# Fitting a nanobody to a plasmid stabilization protein

The target is a plasmid stabilization system protein from Hyphomicrobiales: MTKVTLSREAIEDLVRIGDYIFPSNPVRADTFVTELESKCLQLAKMPLAFSKVPHSSAAHIRRRPHGSYLIFYEILDAELVVLRILHGAQDYESILFPDD

The starting binder is a nanobody: QVQLQESGGGLVQPGGSLRLSCAASGFTFSSAIMNWVRQAPEKGLEWVSAITRKPGLVYYKDSVKGRFTVSRDNAKNTLYLQMNSLKPEDAAQYYCAKTSRGSGGRMDYRGQGTQVTVSS

Predicted starting complex, target first:
């Protein structure tokens, strides 16, 4: 079974997403972040199920949508690392590929 | 009121193992992102590991990945850190910490800590 971990940035993304929703809907902040966490964990059972990011520098990065957010992850040496969890309207390519 | 009480520290030789525990009360433990941080003398706090509400979804600082395992038991309101293959640079006061809501991830609540000493 593939082991799933979060990058430092990905756990900070989860906190930021919850904090963003909380002022307008405290209950939904908790339930939505929990949904994101569950979707990250599910990747262990289906690591190749989701499309790769369409970017020349991103041959190994995949994305899983959930609501308006995208879970970006990669698979390295039987470990699945969630790299970022970002809103689909963000310039996530600049975040993922800052040298480009 | 939030209360966190760390235990399980001690003196070990390099390569040894320790299991840290953090007993939590005063908040809904199962709804919190929980953290292990450490502080060596005259150094700042380091973020060692974190665990989300989902016990299998975790973060590790690169230098401890593969050697440390964070876990939680929501029924016992307890956070754990299994530390294997300990190195001298792991010696520190270890704290568990709760991530605060609405603070940008600030870890305001922590216990008294437990000392880990690694000596050759």
């Amino acid at each position: 079974m593939t082991k799933v971990t979060l990058s430092r940035e990905a756990i900070e993304d989860l906190v930021r997403i919850g904090d963003y929703i909380f002022p307008s809907n405290p209950v939904r902040a908790d339930t939505f972040v929990t949904e994101l966490e569950s979707k990250c964990l599910q990747l262990a059972k289906m690591p190749l199920a989701f499309s790769k990011v369409p970017h020349s520098s991103a041959a190994h990065i995949r994305r899983r949508p959930h609501g308006s957010y995208l879970i970006f992850y990669e698979i390295l040496d039987a470990e699945l690392v969630v790299l970022r969890i970002l809103h689909g309207a963000q310039d996530y390519e600049s975040i993922l590929f800052p040298d480009d | 009121q939030v209360q966190l009480q760390e235990s399980g520290g001690g003196l070990v030789q390099p390569g040894g193992s320790l299991r840290l525990s953090c007993a939590a009360s005063g908040f809904t433990f199962s709804s919190a992102i929980m953290n292990w941080v450490r502080q060596a003398p005259e150094k700042g706090l380091e973020w060692v590991s974190a665990i989300t509400r989902k016990p299998g979804l975790v973060y590790y600082k690169d230098s401890v990945k593969g050697r440390f395992t964070v876990s939680r038991d929501n029924a016992k309101n307890t956070l754990y850190l299994q530390m294997n293959s300990l190195k001298p640079e792991d010696a520190a006061q270890y704290y568990c910490a709760k991530t605060s809501r609405g603070s940008g991830g600030r870890m305001d609540y922590r216990g008294q800590g437990t000392q880990v000493t690694v000596s050759s």

The site spans two helical stretches of the target, R8 to F22 and A29 to L41, plus nearby strand residues including L6 and E79. Numbering is sequential along each chain, not by antibody convention.

Every structure here, and every gain, loss or tie, is computed rather than measured. Each variant is built on and compared with the working design, the best so far.

## CDR3 and the base of CDR2

Problem: Does the R101D variant show enhanced predicted affinity over the starting design?

Solution: No, greatly diminished. Binder R101 lies against target F22 and forms a salt bridge with target D30, whereas the variant cannot be placed reliably. Aspartate probably repels D30 and offers F22 little surface.

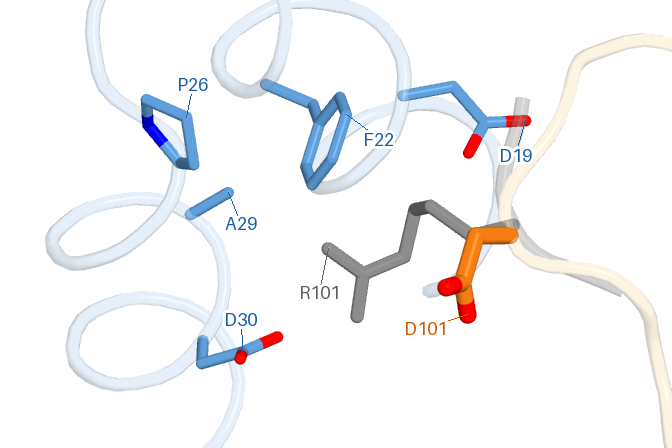
R101D overlaid on the earlier pose, with the old side chain gray, the new one orange and target residues, including F22 and D30, blue. Only one of the repeated predictions is pictured each time, with dashes for its possible hydrogen bonds; some don't hold up in repeat predictions, and the text doesn't count them.

Problem: Is A50Y bad news for predicted binding?

Solution: Yes, very bad news. Binder A50 just grazes target I11, and tyrosine yields no trustworthy complex. There is probably no room for a ring.

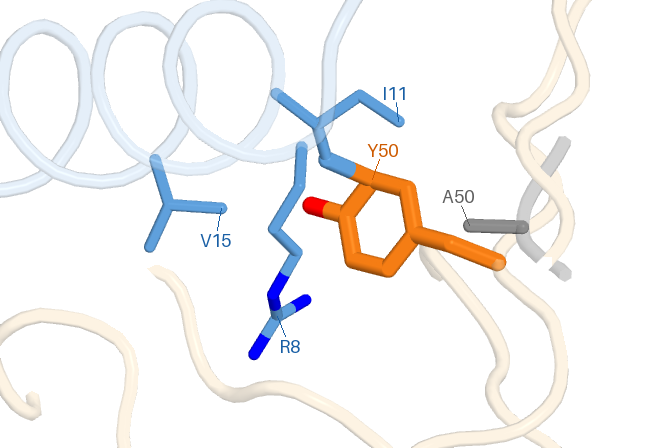
A50Y beside target R8, I11 and V15.

Problem: Is modelled complex formation favored or disfavored by A50K?

Solution: Strongly disfavored. Again the binder finds no convincing placement. Lysine likely shares tyrosine's size problem while bringing a charge toward nonpolar target I11.

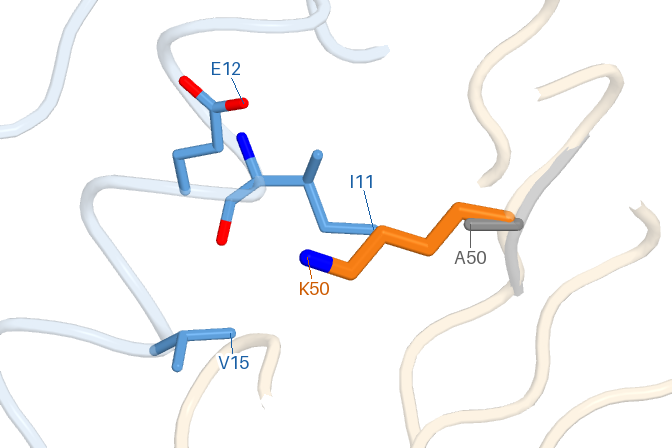
A50K overlaid on the earlier pose, near target I11, E12 and V15.

Problem: True or false: with T99G, the nanobody is predicted to bind less well.

Solution: True, far less well. Binder T99 rests on target V15, and with glycine the binding geometry becomes uncertain. Lost packing and a floppier loop could both contribute.

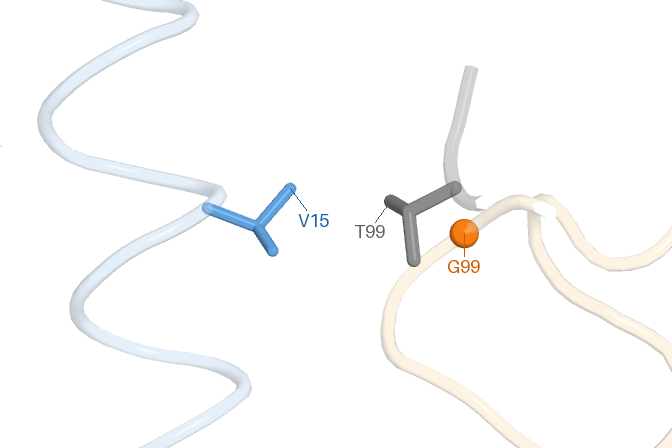
T99G beside target V15.

Problem: How would R101F change predicted engagement with the target?

Solution: It strengthens engagement, so R101F enters the working design. Phenylalanine gives up the salt bridge but touches target F22 and D30, and adds V15, G18, A29 and V33. This largely nonpolar patch between the helices seems to suit a ring better than a charge.

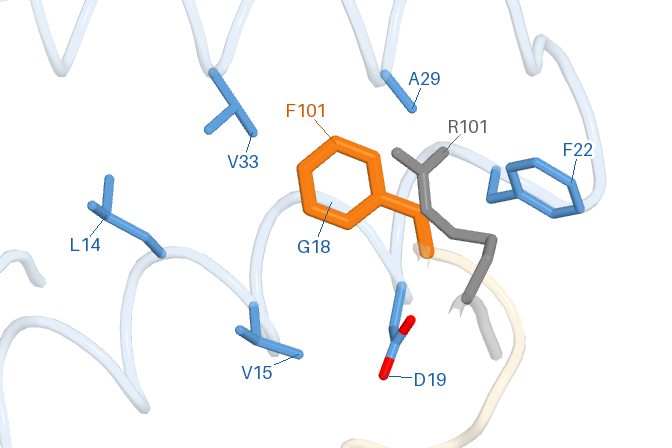
R101F among target V15, G18, F22, A29 and V33.

## CDR2 between strand and helix

Problem: Does Y59I leave predicted binding intact?

Solution: No, it severely impairs it. Isoleucine keeps tyrosine's contacts with target S7, R8 and I11, and adds L6. However, binder W47 loses target I11 and E12, and binder K54 loses its hydrogen bond to target S38. Tyrosine may help seat the surrounding interface.

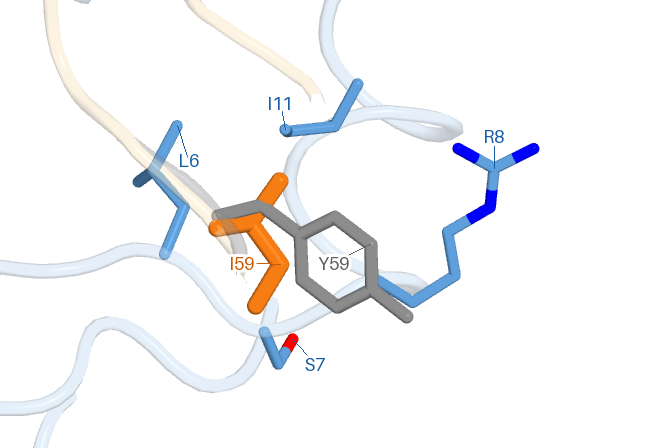
Y59I beside target L6, S7, R8 and I11.

Problem: Does the P55V variant show enhanced predicted affinity over the working design?

Solution: Yes, enhanced, and it is carried forward. Proline makes no lasting contact, while valine meets target E37 and L41. Binder T52 gains a hydrogen bond to E37, and binder K54 trades target E37 and S38 for a salt bridge with D30. Both nonpolar packing and release from proline's backbone constraint may help.

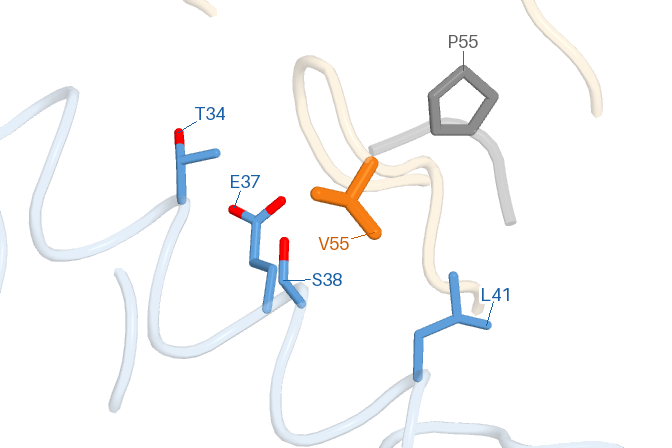
P55V near target E37 and L41, with the old binder overlaid on the new pose.

Problem: Is Y59L bad news for modelled binding?

Solution: Yes, it is. Leucine retains target S7, R8 and I11 but not L6, which tyrosine now reaches. Binder W47 loses target I11, and binder T52 stops packing against target E37. Both aliphatic replacements falter, suggesting that tyrosine's shape matters.

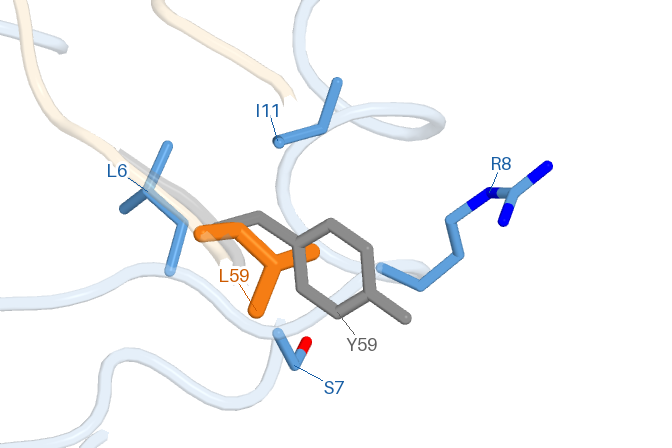
Y59L beside target L6, S7, R8 and I11.

Problem: Is complex formation favored or disfavored by V58T?

Solution: Neither; predicted formation is about the same, and V58 stays. Both residues hydrogen-bond to target L6 backbone to backbone, which plausibly makes the side chain secondary.

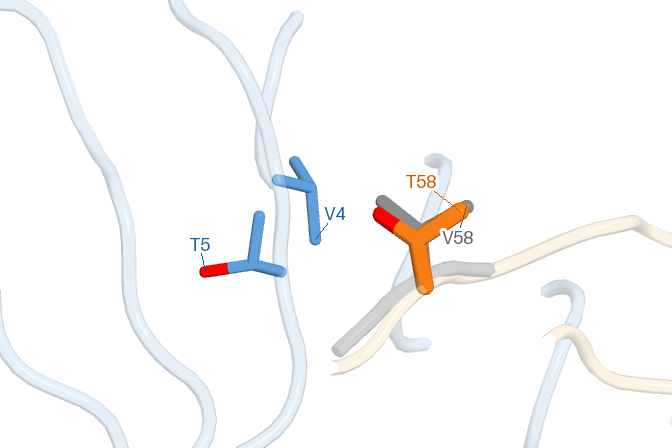
V58T beside target V4 and T5.

## The CDR3 glycines and position 57

Problem: True or false: G102S lowers expected affinity.

Solution: True, by a wide margin. Binder G102 makes a backbone hydrogen bond to target D19, which serine exchanges for contact with F22. Binder T52 also loses its hydrogen bond to target E37, and binder V55 its packing there. Glycine may permit a turn that serine cannot easily adopt.

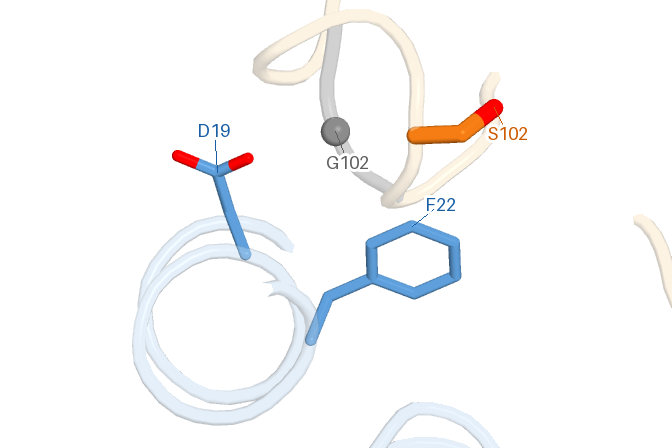
G102S beside target D19 and F22.

Problem: How would L57Y change modelled engagement?

Solution: It weakens it sharply. Binder L57 nestles among target L6, E37, C40 and L41, while tyrosine gives no dependable arrangement. This mostly nonpolar recess is probably too tight for the larger, polar-tipped residue.

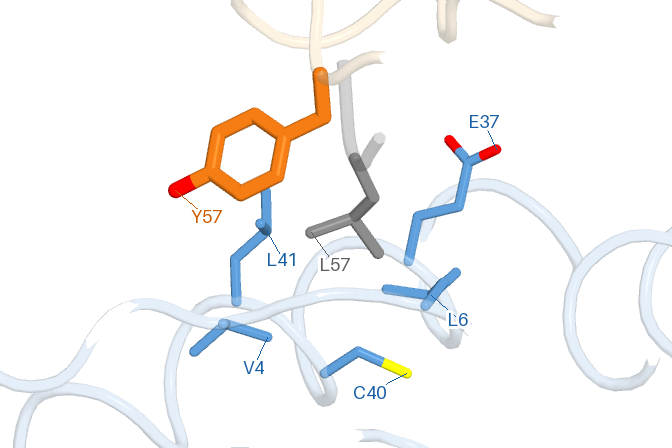
L57Y among target L6, E37, C40 and L41.

Problem: Does G105K leave predicted binding intact?

Solution: No, it impairs it. Binder G105 brushes target V15 and D19, but lysine finds no stable partner, and CDR2 contacts shift as they do with G102S. The long side chain may disturb how the binder sits.

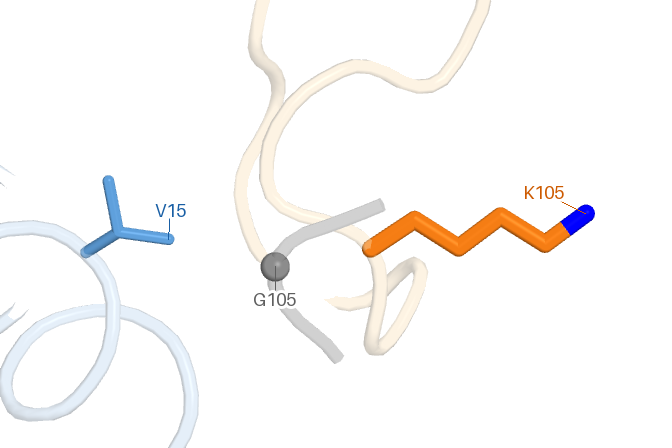
G105K near target V15.

## Across the two helices

Problem: Does the I33L variant show enhanced computed affinity?

Solution: No, comparable, so binder I33 stays. Either isomer at this CDR1 position rests against target I11. Binder F101 loses target V15 and binder T52 its hydrogen bond to target E37, at no evident cost.

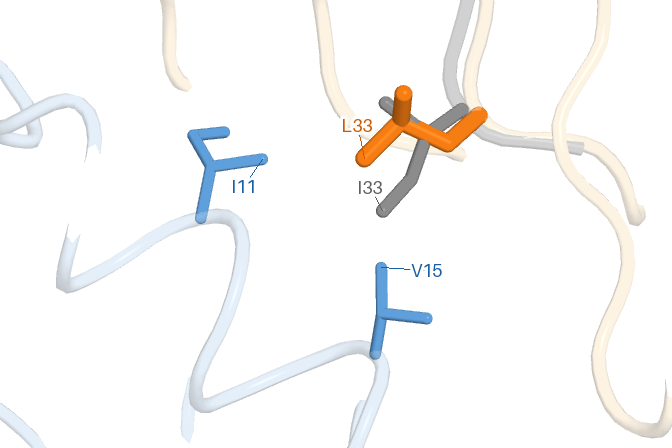
I33L beside target I11 and V15.

Problem: Is V55F bad news for predicted binding?

Solution: Neither good nor bad, and V55 remains. Phenylalanine keeps target E37 and L41 and adds T34 and S38. Covering these polar residues with a nonpolar ring may simply earn little.

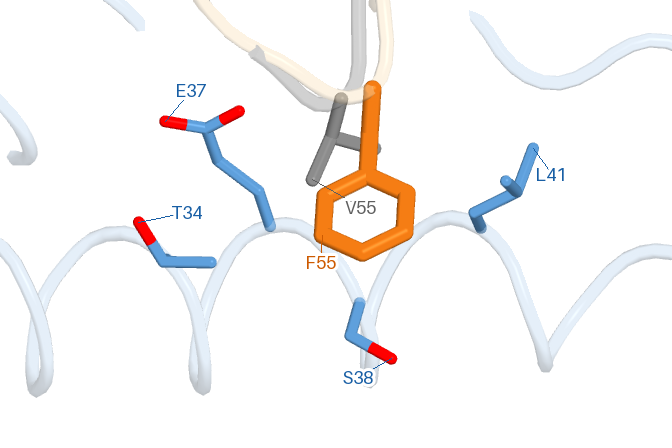
V55F beside target T34, E37, S38 and L41.

Problem: Is modelled complex formation favored or disfavored by R53L?

Solution: Favored, and R53L joins the working design. Arginine forms salt bridges with target D30 and E37 and a hydrogen bond with T34. Leucine instead lies against target D30 and V33. The backbones of binder L53 and V55 now hydrogen-bond to E37, and binder S31 bonds to D30. Leucine may let the loop settle around E37, outweighing the lost charge pairs.

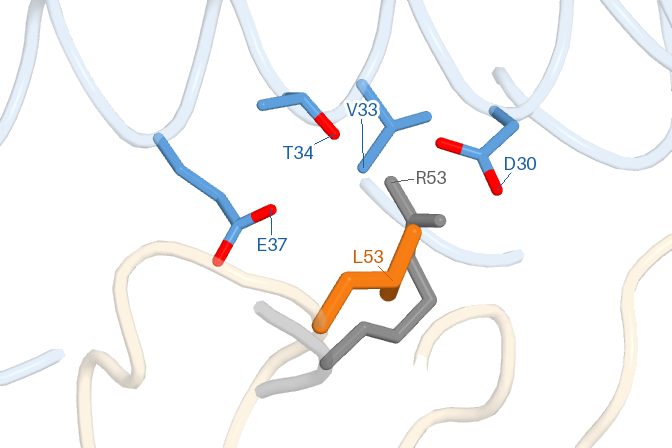
R53L beside target D30, V33, T34 and E37.

Problem: True or false: with T52R, predicted binding falls below that of the working design.

Solution: True, far below. Binder T52 hydrogen-bonds to target E37. Arginine forms salt bridges with target D30 and E37, but the S31 bond to D30 disappears, as do binder L53's backbone bond to E37 and its packing on D30. The bulkier residue probably disrupts the loop's fit despite its complementary charge.

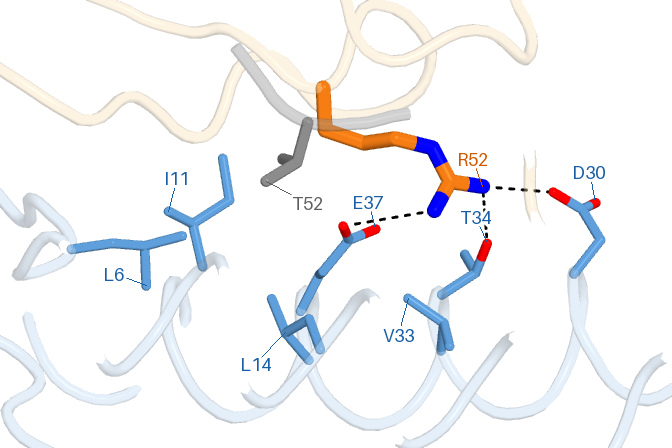
T52R near target D30, V33, T34 and E37.

Problem: How would F101H change expected engagement?

Solution: It leaves engagement about unchanged, so F101 stays. Histidine keeps target F22, A29 and V33, loses V15 and G18, and hydrogen-bonds to D30. That bond may offset the reduced packing.

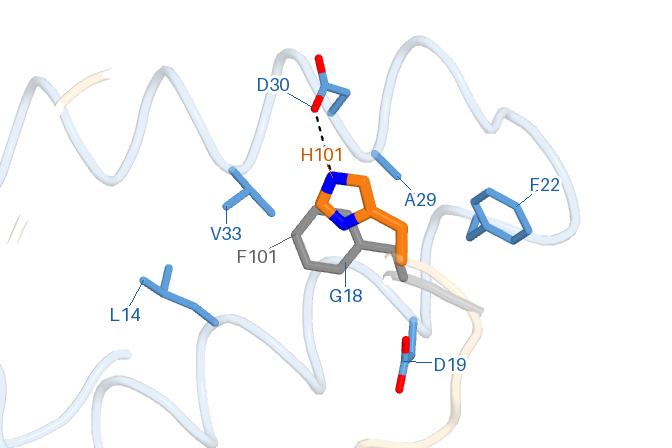
F101H among target F22, A29, D30 and V33.

Problem: Does S100T leave predicted binding intact?

Solution: Yes, essentially untouched, and S100 is retained. Both residues only skim target D19, so the added methyl group seems to have little to do.

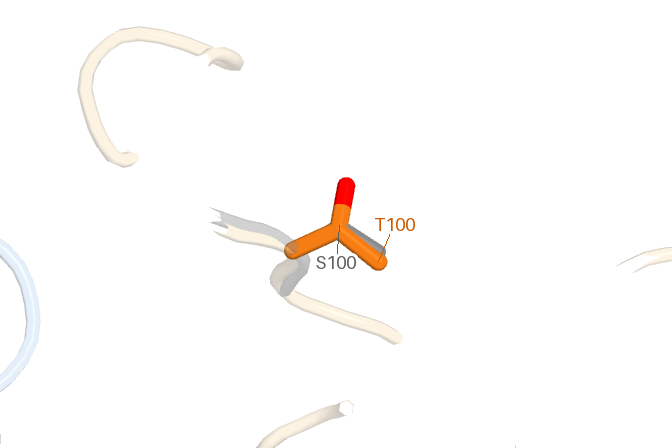
Close-up of S100T in the binder.

## The interface as a whole

The best design carries R53L/P55V/R101F and is predicted to bind far better than the start, with a confidently modelled interface: QVQLQESGGGLVQPGGSLRLSCAASGFTFSSAIMNWVRQAPEKGLEWVSAITLKVGLVYYKDSVKGRFTVSRDNAKNTLYLQMNSLKPEDAAQYYCAKTSFGSGGRMDYRGQGTQVTVSS

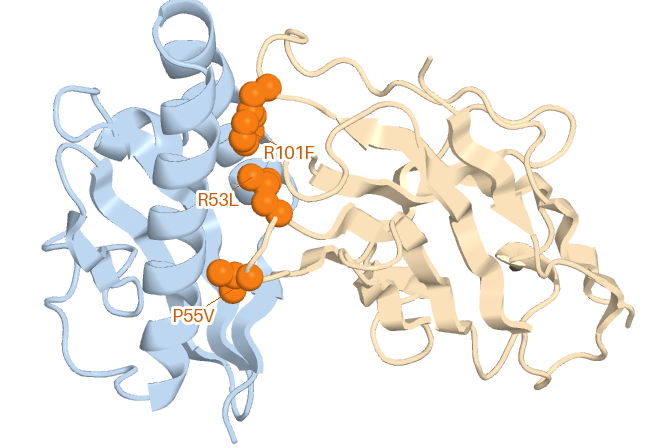
The final complex, with the target pale blue, the binder pale orange and side chains that differ from the start as orange spheres.

The predictions favor a ring at binder position 101, phenylalanine or histidine, against target F22, A29 and V33. In CDR2 they favor leucine at 53 and 57, valine or phenylalanine at 55, and threonine at 52. This arrangement surrounds target E37 with hydrogen bonds from T52 and the backbone of residues 53 to 56.

They also favor keeping binder Y59 and W47 against target R8 and I11, binder T99 on target V15, and glycines at 102 and 105, whose backbones bond to target D19. Binder position 58 pairs with target L6 through its backbone and, like 33 and 100, tolerates a conservative replacement.

The predictions disfavor bulky residues at 50, arginine at 52, tyrosine at 57, leucine or isoleucine at 59, glycine at 99, aspartate at 101, and added side chains at 102 or 105. Although the site carries several acidic residues, they favor fitted packing and backbone hydrogen bonds over added positive charge.